The target is a thiol-disulfide isomerase/thioredoxin from Actinomycetes, or possibly one domain of it. The site in question combines a short stretch of strand with nearby loops and helices, and the binder is a nanobody (VHH).

Target sequence: MTPRLQLMTREGCHLCEEAAATLAQLAAEAGLEPPESIDVDADPETQAEFGDRVPVVLLDGREHSYFAVDVPRLRRDLG

Starting nanobody: QVQLVESGGGLAQAGGSLRLSCAASGRTSSIITMAWFRQPPGKEREFVAAGSWRGDGAYYADSVKGRFTISRDNAKNTVYLQMNSLKPEDTAVYYCAASSRPGSDYISDYDYWGQGTQVTVSS

Modelled complex:
Amino acid sequence: MTPRLQLMTREGCHLCEEAAATLAQLAAEAGLEPPESIDVDADPETQAEFGDRVPVVLLDGREHSYFAVDVPRLRRDLG
Amino acid sequence: QVQLVESGGGLAQAGGSLRLSCAASGRTSSIITMAWFRQPPGKEREFVAAGSWRGDGAYYADSVKGRFTISRDNAKNTVYLQMNSLKPEDTAVYYCAASSRPGSDYISDYDYWGQGTQVTVSS
């Protein structure tokens, strides 16, 4: 079972840590499973697709935003 | 409000380089994403590159990846587009754009725009 929210992330990425905290808060507010963190460097295809843009937020398997969490839009989409 | 002013356009030969600058002023602390778009003659405006205002992230259209680099000078509130290995098809008016939203390659997601700077690449 895949959580609705996923975060493409990289070790040592400060903005990724900020995005993870924000996303966890939003998941809790919406009553969702905690977001899944995916290390882009663990898989060459994932690194090629997302690695230049981390943090990347996915909602229901679809890219929602990159560089940051789009908080107002994500709240609307989760509500 | 944010104001954006582009500079650095001009004439280049194929294979050459240019660096575009985009100076931001006003409430720049609200910016999350800076981007470059371009409008080739007779065509619609198209995405070129996006960069994170607060971090190192960057994203490029396939047609410019490996040749163009977006960068930033925080002290000057300025974003750059380094364009190398220029081709005649890079000829366009280049626009700087900014958003208080996370990165996107869609025109409608950008709130602030410069007036544009012409780049012409001769063969």
């Amino acid at each position: 079972m895949t959580p609705r929210l996923q975060l493409m992330t990289r070790e040592g990425c400060h903005l990724c840590e900020e995005a993870a905290a924000t996303l966890a808060q939003l998941a809790a507010e919406a009553g969702l499973e905690p977001p899944e963190s995916i290390d882009v460097d663990a898989d060459p295809e994932t690194q090629a697709e997302f690695g230049d843009r981390v943090p990347v937020v996915l909602l229901d398997g679809r890219e929602h935003s990159y560089f940051a969490v789009d908080v107002p839009r994500l709240r609307r989409d989760l509500g | 409000q944010v104001q954006l002013v582009e500079s650095g356009g001009g004439l280049a030969q194929a294979g050459g380089s240019l660096r575009l600058s985009c100076a931001a002023s006003g409430r720049t602390s609200s910016i999350i994403t800076m981007a470059w778009f371009r409008q080739p003659p007779g065509k619609e405006r198209e995405f070129v590159a996006a960069g994170s205002w607060r971090g190192d992230g960057a994203y490029y259209a396939d047609s410019v990846k490996g040749r163009f680099t977006i960068s930033r000078d925080n002290a000057k509130n300025t974003v750059y587009l380094q364009m190398n290995s220029l081709k005649p098809e890079d000829t366009a008016v280049y626009y700087c754009a900014a958003s208080s939203r996370p990165g996107s390659d869609y025109i409608s997601d950008y709130d602030y725009w410069g007036q544009g700077t012409q780049v012409t690449v001769s063969s």

On the target, the site takes in strand residues S65 and Y66, loop residues D52, R53 and F67 through D70, and helix residues L15, E18, P72 and R73. Numbering runs sequentially along each chain, not by an antibody scheme, and all mutations are in the nanobody. Every structure and every shift in binding here comes from computation, not from experiment.

What does R101D do? In the starting design, R101 in CDR3 forms a salt bridge with the target's D70, but also sits near the like charge of the target's R73.

Prediction: The mutant is predicted to bind more weakly, so the starting design stays. No reliable bound structure emerges, but trading attraction to D70 for repulsion probably costs more than any relief near R73 returns.

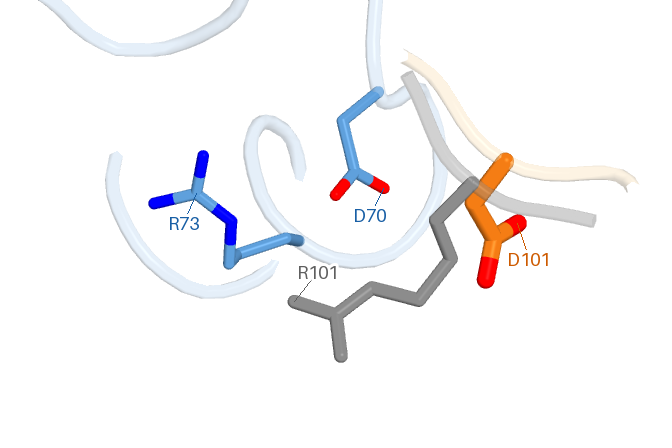
R101D beside target D70 and R73, with the old side chain in gray, the new one in orange and target residues in blue. Dashes in these pictures mark polar contacts in a single prediction; the text goes by what most predictions agree on, which may be fewer bonds.

What about P102A, one position along? This CDR3 proline rests against the target's S65, A68 and D70.

Prediction: P102A is predicted to boost binding greatly, and this becomes the best design so far. Alanine keeps the A68 and D70 contacts and gives up S65. Elsewhere, the nanobody's A50 now meets target Y66, and its R101 lies against target D70 and P72. Removing the rigid ring may let the loop settle more closely onto the site.

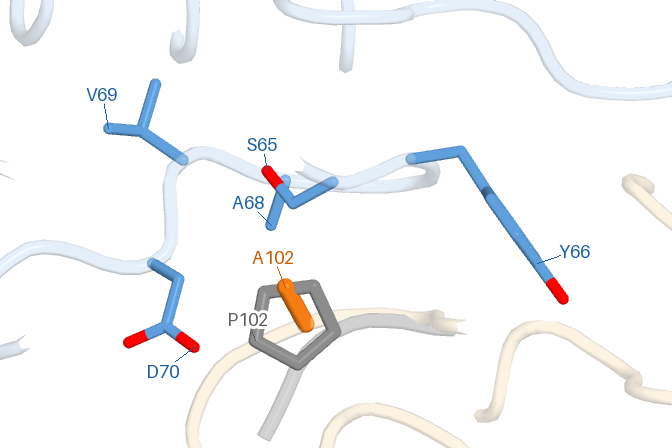
P102A with target S65, Y66, A68, V69 and D70.

How does R101D fare with A102 in place? The arginine now lies along target D70 and P72 while holding its salt bridge to D70.

Prediction: This mutant is predicted to bind far more weakly and is dropped. The aspartate still touches D70, but loses P72 and puts two negative charges side by side, a likely source of the penalty.

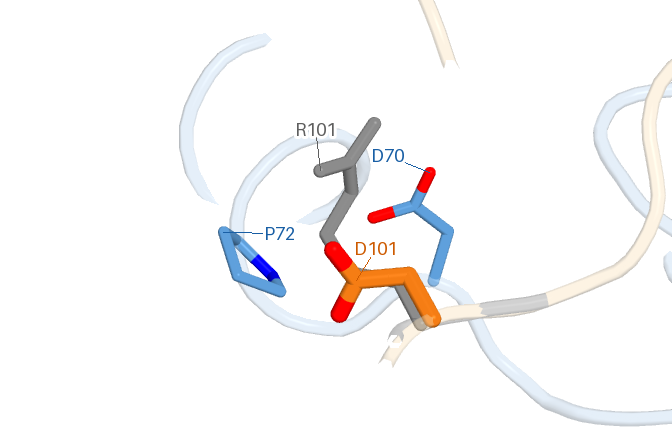
R101D with target D70 and P72.

What happens with A102P+D109Y? A102 touches target A68 and D70. D109, also in CDR3, leans on target R73 and forms a salt bridge with it, while sitting near the negative D70.

Prediction: The pair is predicted to diminish binding sharply. Y109 offers R73 a hydrogen bond in place of the salt bridge. Proline regains target S65, but the extra packing by the nanobody's A50 and R101 disappears. Undoing P102A could explain much of the loss, so the tyrosine's share is unclear.

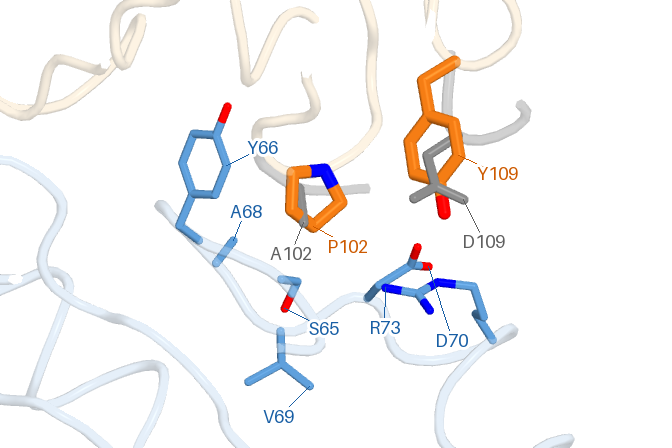
A102P+D109Y with target S65, Y66, A68, V69, D70 and R73.

What is the effect of G51D+A102L? G51 in CDR2 only grazes target F67, while A102 sits against target A68 and D70.

Prediction: The mutant is predicted to bind much more weakly, and cannot be placed on the target with confidence. Both mutations add bulk and one adds charge, so crowding is plausible, but neither can be singled out.

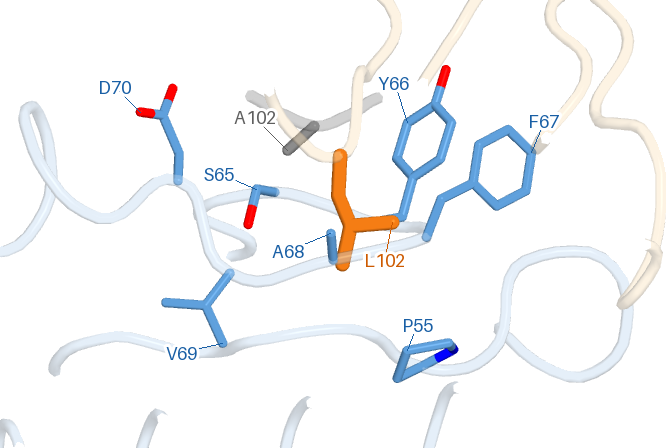
A102L, overlaid on the earlier design's pose, with target P55 and S65 through D70.

How does Y59F+G103K play out? Y59 in CDR2 lies against target R53 and Y66, and G103 in CDR3 makes a backbone-to-backbone hydrogen bond with that same Y66.

Prediction: Together they are predicted to diminish binding severely. There is no trustworthy pose to inspect, though a long, charged lysine might disturb the backbone pairing, and the missing hydroxyl could matter too.

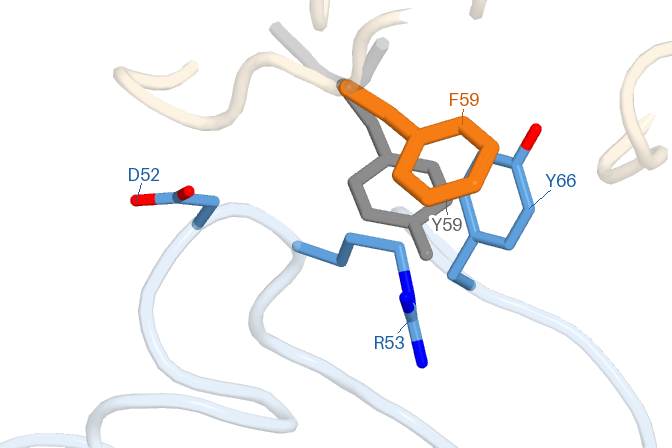
Y59F with target D52, R53 and Y66.

What if the glycine changes alone, as G103Y? Its hydrogen bond to target Y66 uses only main-chain atoms.

Prediction: G103Y is predicted to bind far more weakly, with no dependable pose. This time position 103 alone is responsible. Glycine needs little room and adopts backbone angles that other residues resist, and the pairing with Y66 may depend on either property.

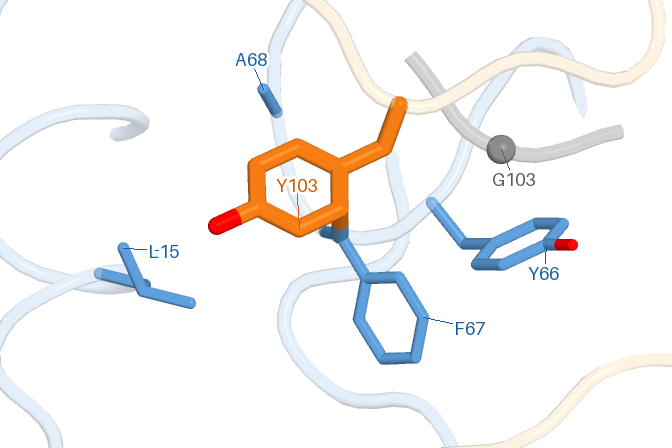
G103Y with target L15, Y66, F67 and A68.

What comes of A102I+S104D, on either side of that glycine? A102 contacts target A68 and D70, and S104 makes a backbone hydrogen bond to target Y66.

Prediction: This combination is predicted to diminish binding greatly, and its placement is uncertain. A branched isoleucine may not fit where alanine does, or the new charge may be unwelcome.

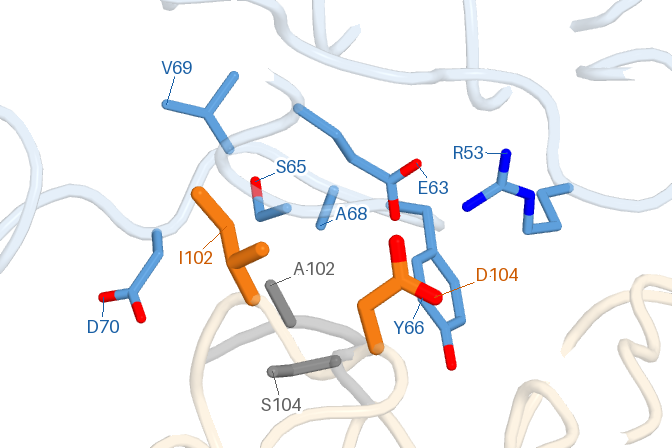
A102I+S104D, overlaid on the earlier design's pose, with target R53, E63, S65, Y66 and A68 through D70.

And A102P+S104G at the same positions? Proline replaces the alanine touching target A68 and D70, and glycine replaces the serine bonded to target Y66.

Prediction: The mutant is predicted to bind much more weakly, again without a convincing pose. Proline has already compared poorly with alanine here, so the result says little about S104G itself.

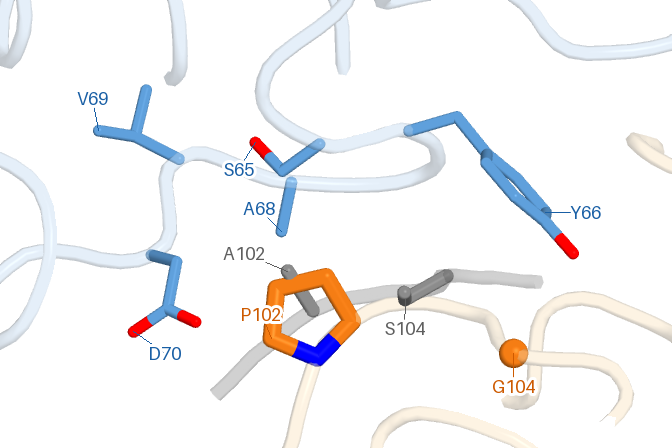
A102P+S104G with target S65, Y66, A68, V69 and D70.

What does an aromatic side chain do in R101Y? The arginine supplies both packing, against target D70 and P72, and a salt bridge to D70.

Prediction: R101Y is predicted to diminish binding steeply. Tyrosine touches both residues but cannot form the salt bridge, and the nanobody's D109 stops packing against target R73. Taken with R101D, this suggests that position 101 needs its positive charge as well as its reach.

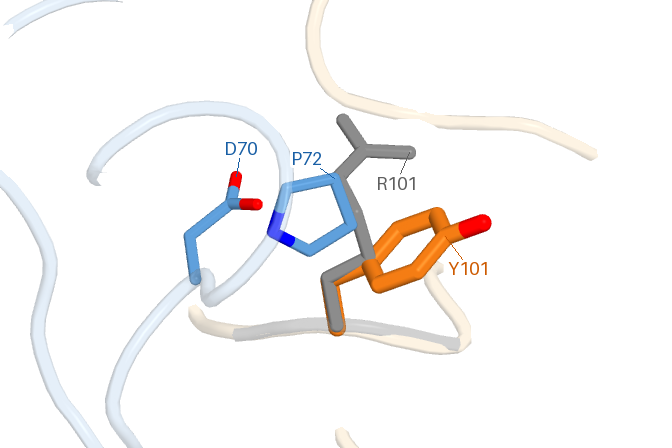
R101Y with target D70 and P72.

How about two serines in CDR3, G103S+D105S? G103 pairs with the backbone of target Y66, while D105 hydrogen bonds to Y66 and lies near the like charge of target E63.

Prediction: The double mutant is predicted to bind far more weakly, and no clear bound arrangement is found. That fits a need for glycine at 103, although D105S may contribute.

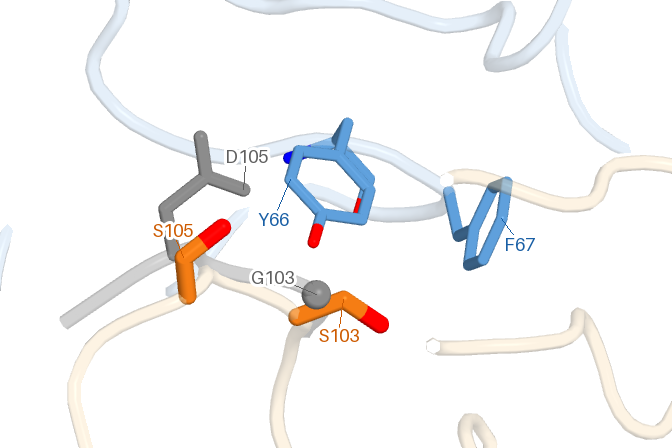
G103S+D105S with target Y66 and F67.

What does S52F do in CDR2? The small serine sits against the target's F67.

Prediction: S52F is predicted to diminish binding heavily. Two aromatic rings can pack well, but only if there is space. With no reliable pose to check, the likely explanation is that serine already fills the available room.

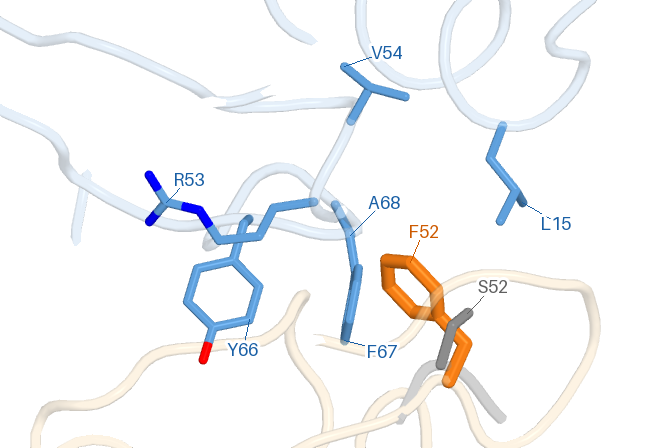
S52F, overlaid on the earlier design's pose, with target L15, R53, V54, Y66, F67 and A68.

What about Y59F by itself? The tyrosine rests on target R53 and Y66, and the mutation removes only its hydroxyl.

Prediction: This mutant is predicted to bind more weakly, leaving the P102A mutant as the best design so far. Phenylalanine touches the same two residues, so the contacts do not explain the loss. A polar group may simply suit this spot.

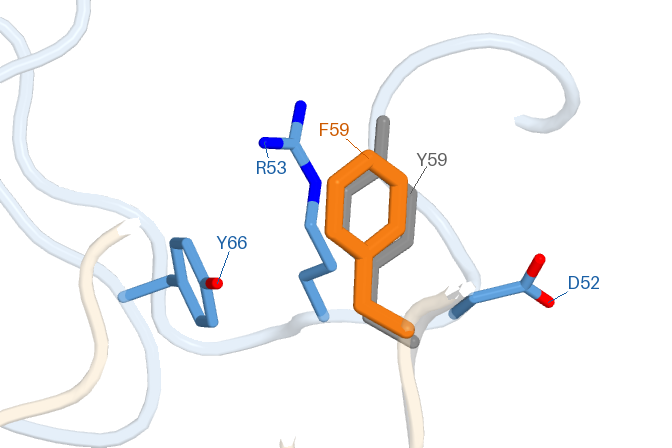
Y59F with target D52, R53 and Y66.

What happens next door with A58T? In the best design so far, this CDR2 alanine only brushes target D52 and F67.

Prediction: A58T is predicted to bind more tightly and is carried forward alongside P102A. T58 makes a backbone-to-backbone hydrogen bond with D52, one that alanine also made in the starting design. Since the bond belongs to the main chain, threonine probably helps indirectly, perhaps by favoring an extended backbone shape.

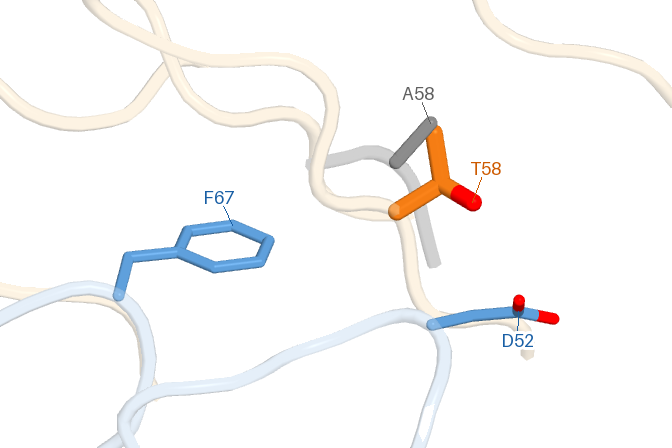
A58T with target D52 and F67.

What follows from Y59D+D109Q? Y59 contacts target R53 and Y66. D109 packs against target R73 and forms a salt bridge with it, close to the like-charged target D70.

Prediction: The pair is predicted to boost binding, and both mutations join the best design so far. D59 keeps both contacts and adds a hydrogen bond to Y66, while the nanobody's D105 loses its own bond to that residue. Q109 gives up R73 and hydrogen bonds to D70. A negative charge near R53 may help, as may removing one near D70, but their contributions cannot be separated.

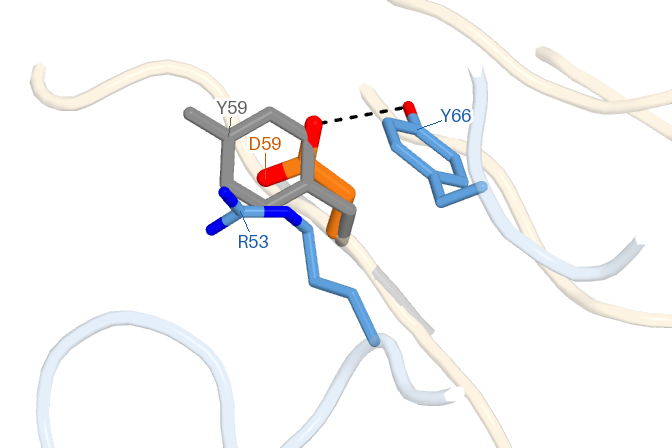
Y59D with target R53 and Y66.

What is the result of I32E+G51H? I32 in CDR1 makes only glancing contact with target A68, as G51 does with target F67.

Prediction: The mutant is predicted to bind much more weakly, lacks a credible pose, and is set aside. Both mutants that enlarge G51 fare badly, which hints at limited space, but each carries a second mutation that could be responsible.

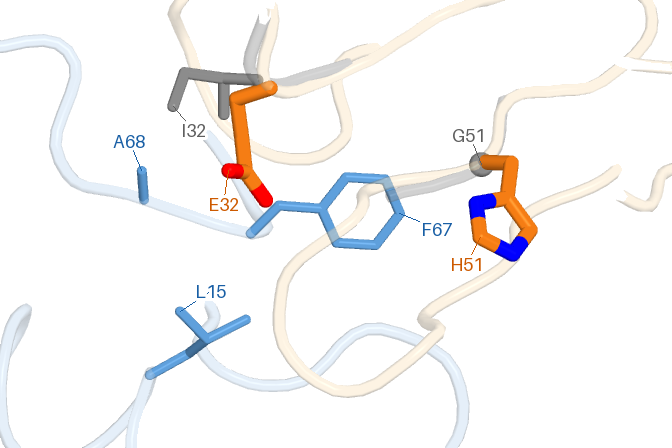
I32E+G51H, overlaid on the earlier design's pose, with target L15, F67 and A68.

The best design overall is A58T+Y59D+P102A+D109Q. It is predicted to bind far more tightly than the starting nanobody, and its interface is modelled with confidence.

Final sequence: QVQLVESGGGLAQAGGSLRLSCAASGRTSSIITMAWFRQPPGKEREFVAAGSWRGDGTDYADSVKGRFTISRDNAKNTVYLQMNSLKPEDTAVYYCAASSRAGSDYISQYDYWGQGTQVTVSS

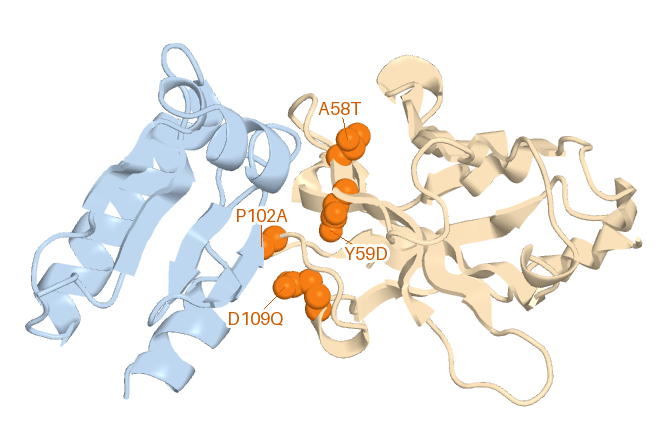
The final complex, with the target in pale blue, the nanobody in pale orange and the side chains that differ from the start as orange spheres.

So what does this target want from a binder? The predictions favor a CDR3 that lies closely along target Y66 through D70. That means arginine at nanobody position 101 to pair with target D70 and rest on P72, a small alanine at 102 against target A68 and D70, and glycine at 103, which joins S104 in backbone hydrogen bonding to target Y66.

Around that core, the favored design holds target F67 with T33 and a small S52, touches target Y66 with A50, and uses R54 to reach target L15 and E18. Threonine is preferred at 58, where the backbone bonds to target D52. Aspartate at 59, beside target R53 and Y66, and neutral glutamine at 109, beside target D70, are favored as a pair.

The predictions argue against losing the positive charge at 101, restoring proline at 102, placing an aromatic ring at 52 or 103, or using phenylalanine at 59. Larger side chains at 51 and 102 also look risky, though that evidence comes only from double mutants.